# Antibody Fv edits against the Ezakiella protease Prp

The binder covers a patch of β-strands and adjoining loops on Prp, a ribosomal-processing cysteine protease from Ezakiella. This surface mixes acidic and basic side chains with exposed hydrophobic ones. All structures and outcomes here are model predictions, and experiments could show different effects on binding.

Target sequence: MIVVTLFKNEKGFYGFRSQGHAGYDDYGKDIVCAAVSVLTHTVYRSAIVNCQLKKGDYTEKMIEDDDESLMEFISKVQSDDLDLIMRTLLEGVKSLVESYGQFVRLEMEE

Starting Fv: VH: EVQLQQSGTVLARPGTSVKMSCKASGYKFKLYDIHWVKQRPGQGLEWIGSINPYSGDTNYKQKFKGKAKLTAVTSASTAYMEVNSLTNEDSAVYYCTRSKMPKGFDYWGQGTLVTVSA VL: DIQMTQTTSSLSASLGDRVTIGCRASQDINAFLNWYQQKPDGAVRLLIYYARKLYSGVPSRFSGSGSGTHFSLTISNLEQEDIGTYFCHQDYSDSWTFGSGTKLEIK

This is the structural model for those sequences.
């Protein structure tokens, strides 16, 4: 099971956490894990590049091994652009939940 | 149940070193950073630094750089802090605690009392 | 380093009172502000994180408010178990800092 958490406050979304392995297929062949990974890495890179975030503007944590997978990004700086980028992740994960809901779960943390 | 169990009270002489431990249980140790916090008698809390037990990366408050050394043994779910060149100013309770952003320090150890006296 | 100021070092209140403890940051820290309670025996627990979010298992009589540079912790309907020292803490910068603490006594 992959759990994707979106972090939001009254100013909008400011980060995400993706944790776990989907368990759809073997490690290295899991299309659900691959789909989540592409979404999270794309949004991570877009947030940094397109919101012009510098070191110190965000925190990150990444773990990848055979018993744990974690990608976490939390921006200390909020903007309408960042909110839109995080909402893109939200819609992508919603789509995965509709198709693979036993392997992917969406959570919100206000 | 999440627990951070710290090693026992230390009586030390000036100029020596002390190494204390923080054993974690009830959660996946590598998912959380371990932090250490100093409290002198009648004083407030002072952050010392942190370690990422997955990568081994450390971050220290400037005044503790070279004074404290943080390590972790992930296979034993245990973090360590060594404080060197002890003086009376190092007499304190030392807490370990864990963090996962943005939730601050959600679980704390019971503290290790270090007393430095001649 | 970001200075965290708690101007009230101690206060005394009666059971059932509403008390407010303030905390000020020397620069804008957004909502990266946490509140802790330290019991007389030294045990520390998280109450509020990210300025206003109640930590799981903490009674709802605790609440946090503020953003930017001015923050407060409110305890409604004060109970005997609320005796202790309350610390604010910023995790905005790479060098984390605590306020000096506010000791709460019940008369």
């Amino acid at each position: 099971m992959i759990v994707v958490t979106l972090f939001k406050n009254e100013k909008g979304f400011y980060g995400f956490r993706s944790q776990g392995h989907a368990g759809y297929d073997d490690y290295g062949k899991d299309i659900v894990c691959a789909a989540v990974s592409v979404l999270t890495h794309t949004v991570y890179r877009s947030a940094i590049v397109n919101c012009q975030l510098k070191k110190g503007d965000y925190t990150e944590k990444m773990i990848e091994d055979d018993d744990e997978s974690l990608m976490e990004f939390i921006s200390k700086v909020q903007s309408d652009d960042l909110d839109l980028i995080m909402r893109t992740l939200l819609e992508g994960v919603k789509s995965l939940v509709e198709s693979y809901g036993q392997f992917v779960r969406l959570e919100m943390e206000e | 149940e999440v627990q951070l169990q710290q090693s026992g009270t230390v009586l030390a002489r000036p100029g020596t070193s002390v190494k204390m431990s923080c054993k974690a249980s009830g959660y996946k140790f590598k998912l959380y950073d371990i932090h250490w916090v100093k409290q002198r008698p009648g004083q407030g809390l002072e952050w010392i630094g942190s370690i990422n037990p997955y990568s081994g990366d450390t971050n220290y408050k400037q005044k503790f750089k070279g004074k404290a050394k943080l390590t972790a043994v992930t296979s034993a779910s245990t973090a360590y802090m060594e404080v060197n060149s002890l003086t009376n100013e190092d007499s304190a309770v030392y807490y370990c605690t864990r963090s996962k952003m943005p939730k601050g320090f959600d679980y704390w150890g019971q503290g290790t009392l270090v007393t430095v006296s001649a | 380093d970001i200075q965290m100021t708690q101007t009230t070092s101690s206060l005394s209140a009666s059971l059932g009172d509403r008390v407010t403890i303030g905390c000020r940051a020397s620069q804008d820290i957004n909502a990266f502000l946490n509140w802790y309670q330290q019991k007389p025996d030294g045990a520390v627990r998280l109450l509020i994180y990210y300025a206003r979010k109640l930590y799981s298992g903490v009674p709802s009589r605790f609440s946090g408010s503020g953003s930017g540079t001015h923050f407060s912790l409110t305890i409604s309907n004060l109970e005997q178990e609320d005796i202790g020292t309350y610390f604010c803490h910023q995790d905005y910068s790479d060098s984390w800092t605590f306020g000096s603490g506010t000791k709460l006594e019940i008369k």

H: and L: mark the binder's heavy and light chains, and residues without a prefix belong to the target. Numbering runs sequentially along each chain, with no antibody scheme. Each mutant is made from, and compared with, the parent sequence, meaning the best design up to that point.

Mutant 1. H:M101P, in CDR-H3, ranks about level with the parent sequence. Methionine hydrogen-bonds to R17 through its backbone, and proline keeps that bond. A main-chain contact can survive a change of side chain, which probably explains the tolerance. The edit is not kept.

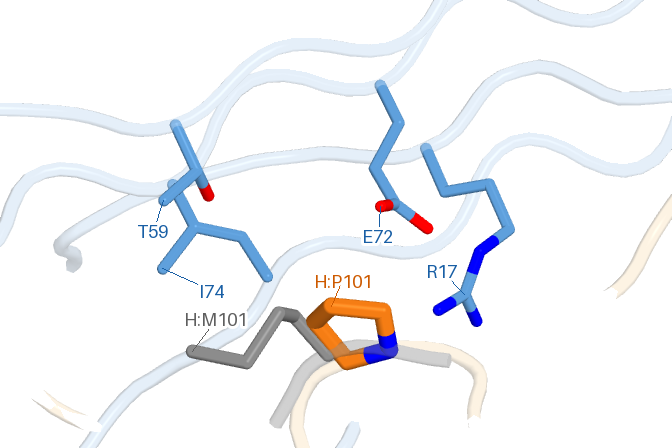
H:M101P near R17, E72 and I74, with the old side chain gray, the new one orange and target residues blue. These views use one predicted model apiece and draw its polar contacts as dashes; the text goes by what most predictions agree on, which may be fewer bonds.

Mutant 2. H:K30Y+H:K100W, in CDR-H1 and CDR-H3, ranks worse and is dropped. H:Y30 lies against I63 and E68 but gives up the lysine's salt bridges to D65 and D67. H:W100 removes a positive charge beside R17, touches R17, K61, L70 and E72, and hydrogen-bonds to E72. Nearby, H:P102 loses F7 and H:K103 loses its salt bridge to E109. The lost charge pairs may outweigh the new packing, though neither edit is tested alone.

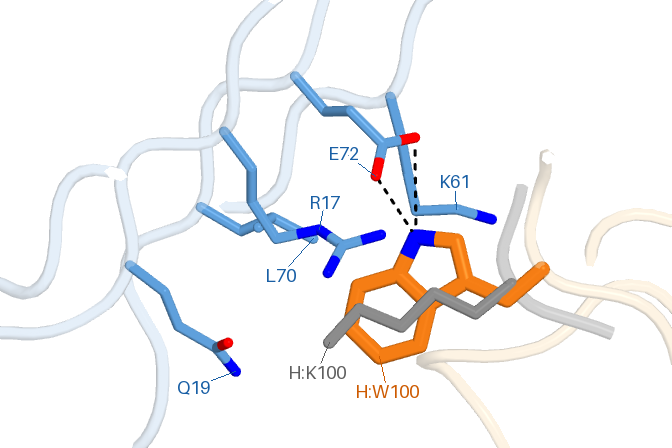
H:K100W among R17, K61, L70 and E72.

Mutant 3. H:L31F+L:Y50F, in CDR-H1 and CDR-L2, ranks far lower, so the parent sequence stands. H:F31 adds I63 and L70 to the leucine's contact with E68, but the backbone hydrogen bond to K61 disappears, as does the neighboring H:K30 salt bridge to D67. L:F50 stays against Y14 and lacks the hydroxyl that bonded to N9. The larger residue at H:31 may shift its loop, but either edit could be responsible.

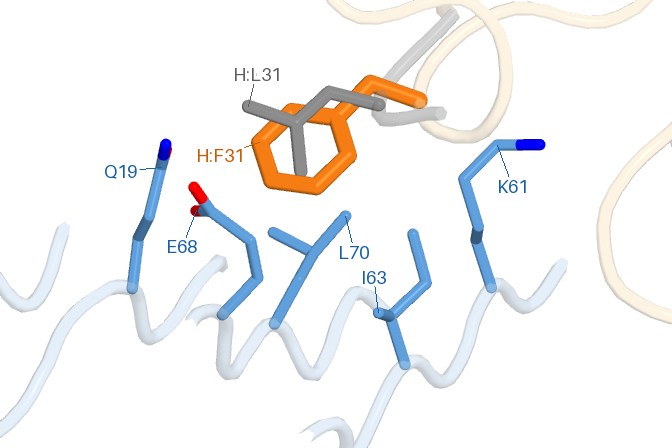
H:L31F with K61, I63, E68 and L70.

Mutant 4. With H:D33K, at the end of CDR-H1, the design ranks far worse. The aspartate forms a salt bridge with K61, whereas the mutant cannot be placed reliably on the target. Lysine would turn that attraction into repulsion, which suggests that this charge pair anchors the complex. The aspartate stays.

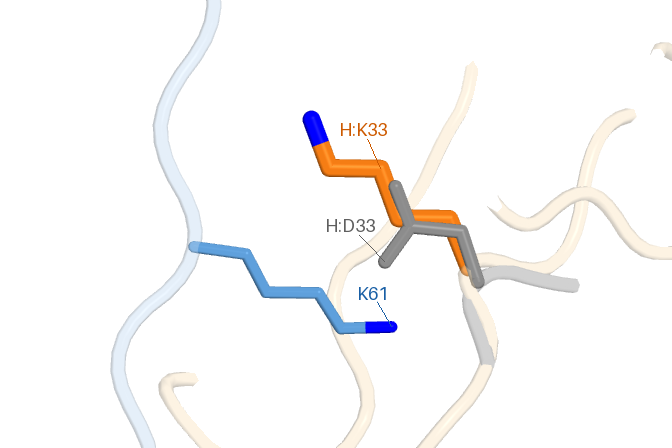
H:D33K beside K61.

Mutant 5. H:D33N+H:Y54E, in CDR-H1 and CDR-H2, ranks far below the parent sequence and is discarded. In the parent, H:D33 pairs with K61, while H:Y54 rests against I63 and hydrogen-bonds to the E64 backbone. The mutant's binding mode is uncertain. Asparagine removes the charge facing K61, and glutamate replaces a ring with an acid near an already acidic stretch. Either change could be costly.

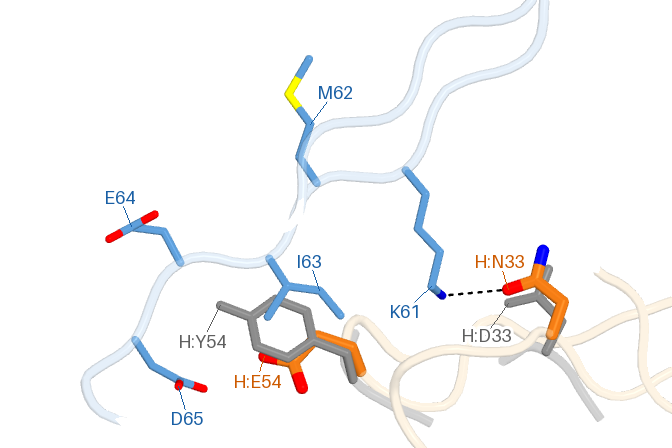
H:D33N+H:Y54E along the target segment from K61 to D65.

Mutant 6. L:Y49L, in the framework just before CDR-L2, ranks lower and is not kept. Tyrosine only grazes E109, and leucine makes no consistent contact. CDR-H3 changes too: H:K100 leaves R17, H:K103 loses E109, and H:M101 settles against R17 and E72. In CDR-H1, H:K28 gains packing with E68. The tyrosine may help position CDR-H3, an indirect role that its faint target contact would not reveal.

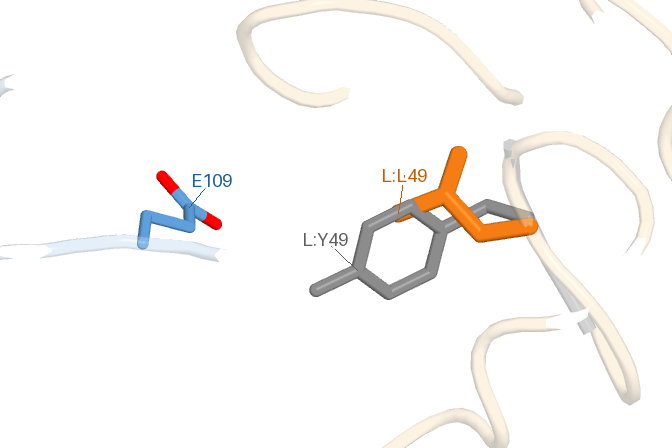
L:Y49L next to E109.

Mutant 7. The pair H:Y54L+L:N30W, in CDR-H2 and CDR-L1, ranks far worse and is set aside. No dependable model of the complex emerges. Leucine cannot supply the tyrosine's hydrogen bond to the E64 backbone, and tryptophan is much bulkier than the asparagine that bonds to the K76 backbone. Lost bonding and crowding are both plausible, and this mutant cannot separate them.

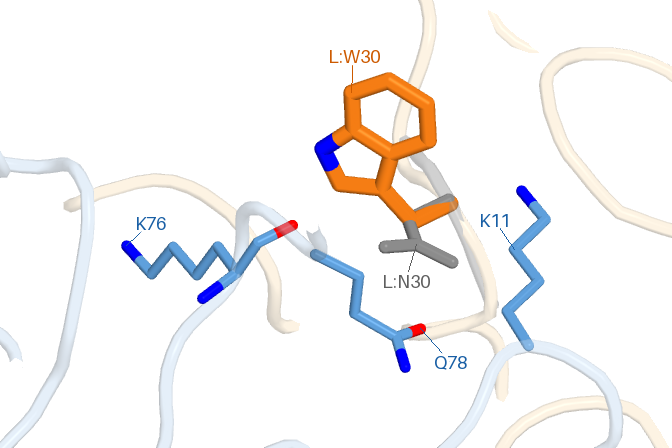
L:N30W near K11, K76 and Q78, with the mutant laid onto the earlier design's pose.

Mutant 8. L:N30S, in CDR-L1, leaves the ranking essentially unchanged. Serine loses the hydrogen bond to the K76 backbone and only brushes that residue. The bond therefore seems to contribute little, at least when the replacement is small and polar. The parent sequence keeps its asparagine.

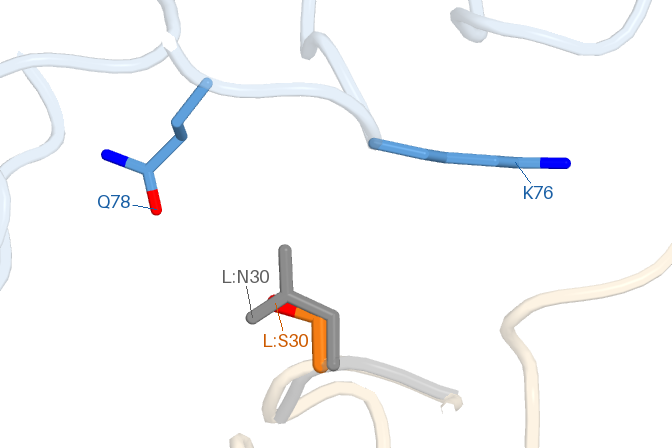
L:N30S beside K76 and Q78.

Mutant 9. H:Y32F+L:F32D, in CDR-H1 and CDR-L1, ranks far lower and is not carried forward. In the parent sequence, H:Y32 has only marginal contact with K61, while L:F32 lies against I74 and K76. The mutant's placement is too uncertain to read contacts from. Putting an acid against hydrophobic I74 looks the likelier cause, although the heavy-chain edit cannot be excluded.

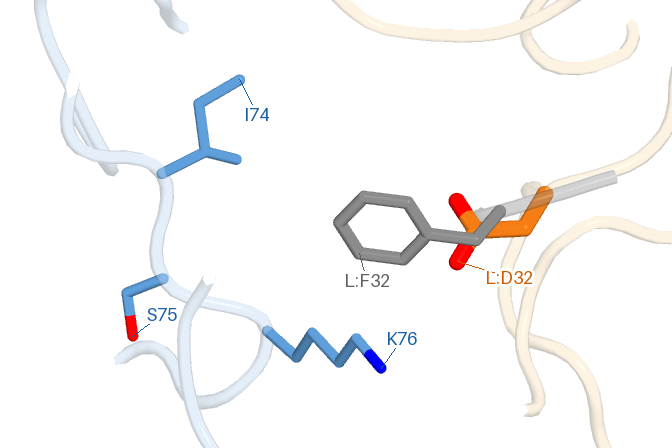
L:F32D facing I74, S75 and K76.

Mutant 10. L:Y92Q, in CDR-L3, ranks worse. Glutamine keeps the hydrogen bond from its own backbone to K76 and adds one to the K76 backbone, but loses the ring's packing against that lysine. H:K28 and H:K30 gain contact with E68 and I63, respectively. The long hydrocarbon stem of a lysine can suit a flat ring, and the added bond apparently does not compensate. The tyrosine stays.

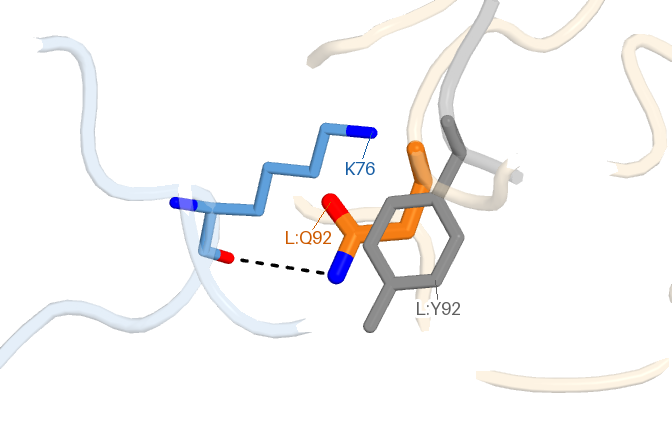
L:Y92Q alongside K76.

Mutant 11. At the same position, L:Y92F ranks neither higher nor lower to any clear degree. Phenylalanine preserves both the backbone hydrogen bond and the packing against K76. Together with the glutamine result, this suggests that the ring matters and its hydroxyl is dispensable. The parent sequence is unchanged.

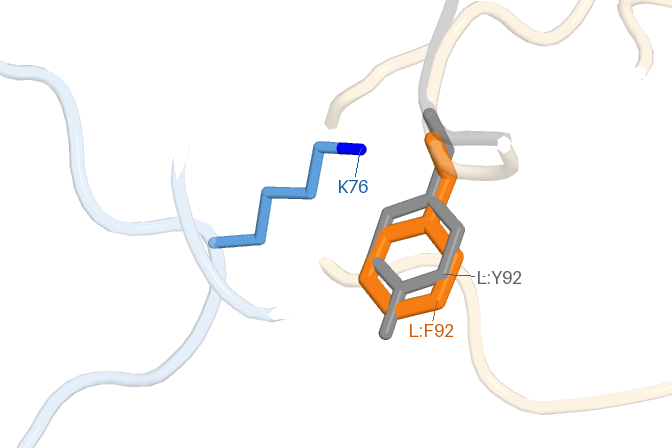
L:Y92F alongside K76.

Mutant 12. H:D57E+L:W96Q, in CDR-H2 and CDR-L3, ranks much the same as the parent sequence. Neither position contacts the target consistently, before or after editing, so even the loss of a tryptophan has no evident effect. Neither edit is kept.

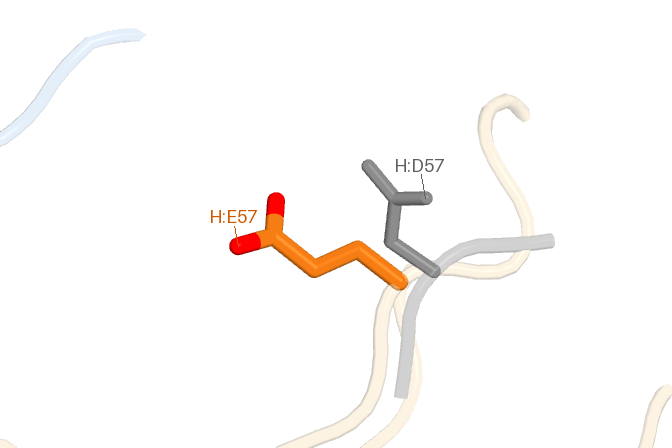
H:D57E, with no target residue close enough to be drawn.

Mutant 13. L:Y50W, in CDR-L2, ranks lower and is dropped. Tryptophan still lies against Y14 but loses the tyrosine's hydrogen bond to N9, while H:K28 gains packing with E68. The larger ring may fit this site poorly, though the contacts alone do not establish the cause.

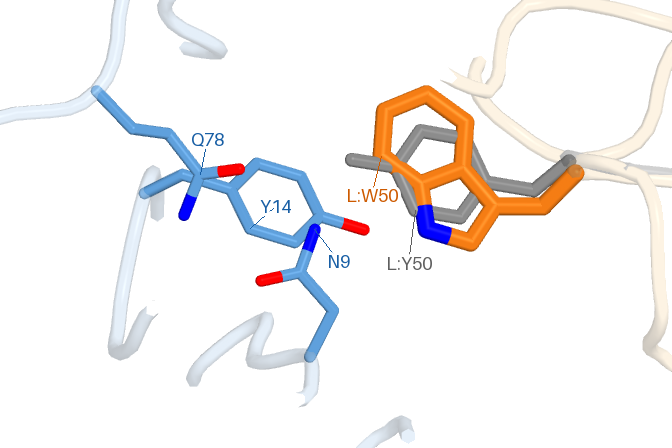
L:Y50W near N9, Y14 and Q78.

Mutant 14. L:Y50S, at the same position, ranks better and becomes the parent sequence. Serine also lacks the N9 bond and makes only slight contact with Y14. New hydrogen bonds appear nearby, from L:N30 to K11 and from L:Y49 to E109. Losing the N9 bond thus seems insufficient to explain the phenylalanine and tryptophan results. A small side chain may let its neighbors settle against the target in a way that the rings do not.

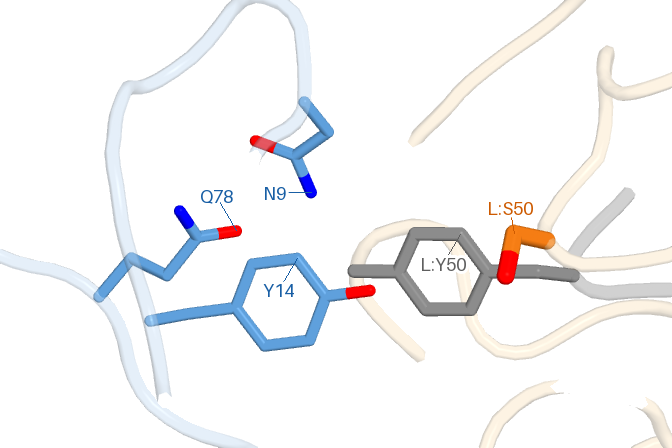
L:Y50S near N9, Y14 and Q78.

Mutant 15. H:K28R, in CDR-H1, ranks on a par with the new parent sequence and is not adopted. Arginine retains the lysine's packing and salt bridge with E68, and adds a salt bridge and a hydrogen bond to D67, the latter to its backbone. Either basic residue appears to suit this acidic patch. The contacts do not explain why the additions bring no gain.

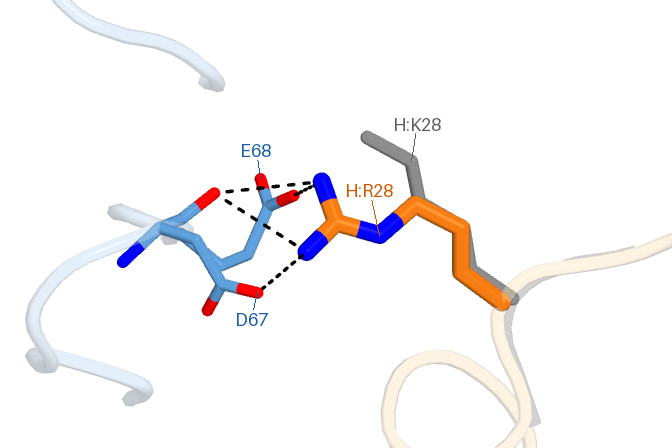
H:K28R with D67 and E68.

Mutant 16. H:Y32W+H:K100V, in CDR-H1 and CDR-H3, ranks higher, and both edits enter the parent sequence. Where H:Y32 only skimmed K61, tryptophan lies against R17 and L70. Valine makes little contact with R17 and removes the lysine's like charge beside it. H:L31 gains contact with I63, H:M101 with I74, and H:P102 with E109. Better packing and reduced repulsion may both contribute, but neither edit is isolated. Mutant 2 also removes this charge and ranks worse, so doing so is no guarantee.

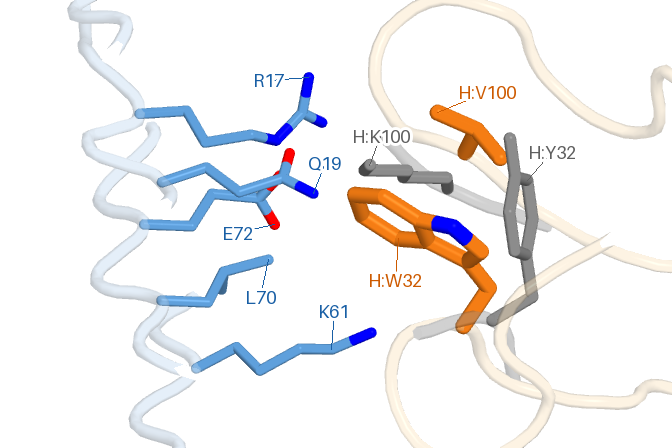
H:Y32W+H:K100V near R17, K61, L70 and E72.

Mutant 17. L:F32Y, in CDR-L1, ranks worse than the parent sequence and is not kept. Phenylalanine here touches Y14, I74 and K76, whereas tyrosine retains only K76. L:N30 loses a hydrogen bond to Q78, and L:K53 trades its bonds to the K8 and E109 backbones for one to the E110 backbone. The hydroxyl probably displaces the ring from a snug, largely nonpolar site, consistent with the result for the pair containing L:F32D.

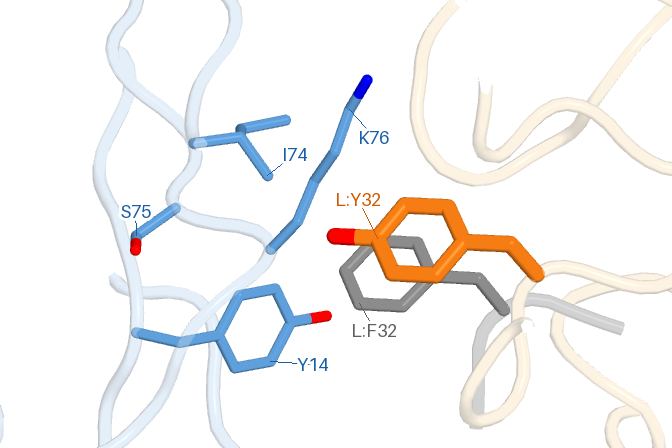
L:F32Y with Y14, I74 and K76.

The best design overall is mutant 16, which carries H:Y32W+H:K100V+L:Y50S. It ranks far better than the starting Fv, and its interface is predicted with confidence.

Final Fv: VH: EVQLQQSGTVLARPGTSVKMSCKASGYKFKLWDIHWVKQRPGQGLEWIGSINPYSGDTNYKQKFKGKAKLTAVTSASTAYMEVNSLTNEDSAVYYCTRSVMPKGFDYWGQGTLVTVSA VL: DIQMTQTTSSLSASLGDRVTIGCRASQDINAFLNWYQQKPDGAVRLLIYSARKLYSGVPSRFSGSGSGTHFSLTISNLEQEDIGTYFCHQDYSDSWTFGSGTKLEIK

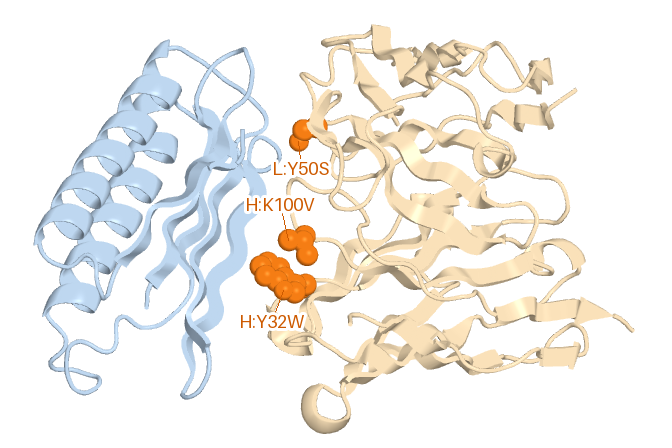
The whole final complex, with the target pale blue, the binder pale orange and the side chains that differ from the start as orange spheres.

On the heavy chain, the predictions favor an acid at H:33 facing K61 and basic residues at H:28 and H:30 facing E68 and D65. Hydrophobic contact comes from H:L31 against I63 and L70, H:Y54 against I63, and H:W32 against R17 and L70, with H:W32 favored in combination with a small, uncharged H:V100. H:M101 bonds to R17 through its backbone and touches I74, while H:P102 meets F7. The case for H:30, H:31 and H:54 rests on contacts and paired edits only.

On the light chain, the predictions favor phenylalanine at L:32 against Y14, I74 and K76, an aromatic ring at L:92 along K76, tyrosine at L:49 by E109, and a small serine at L:50. Salt bridges from L:R52 to E10, L:K53 to E109 and L:D94 to K76 complete the modelled interface, though no edit tests them.

The predictions argue against a positive charge opposite K61, polar groups at L:32, a larger ring at L:50, and giving up the rings at L:49 or L:92. They favor matched charges and side chains that fit without disturbing their neighbors over simply adding contacts.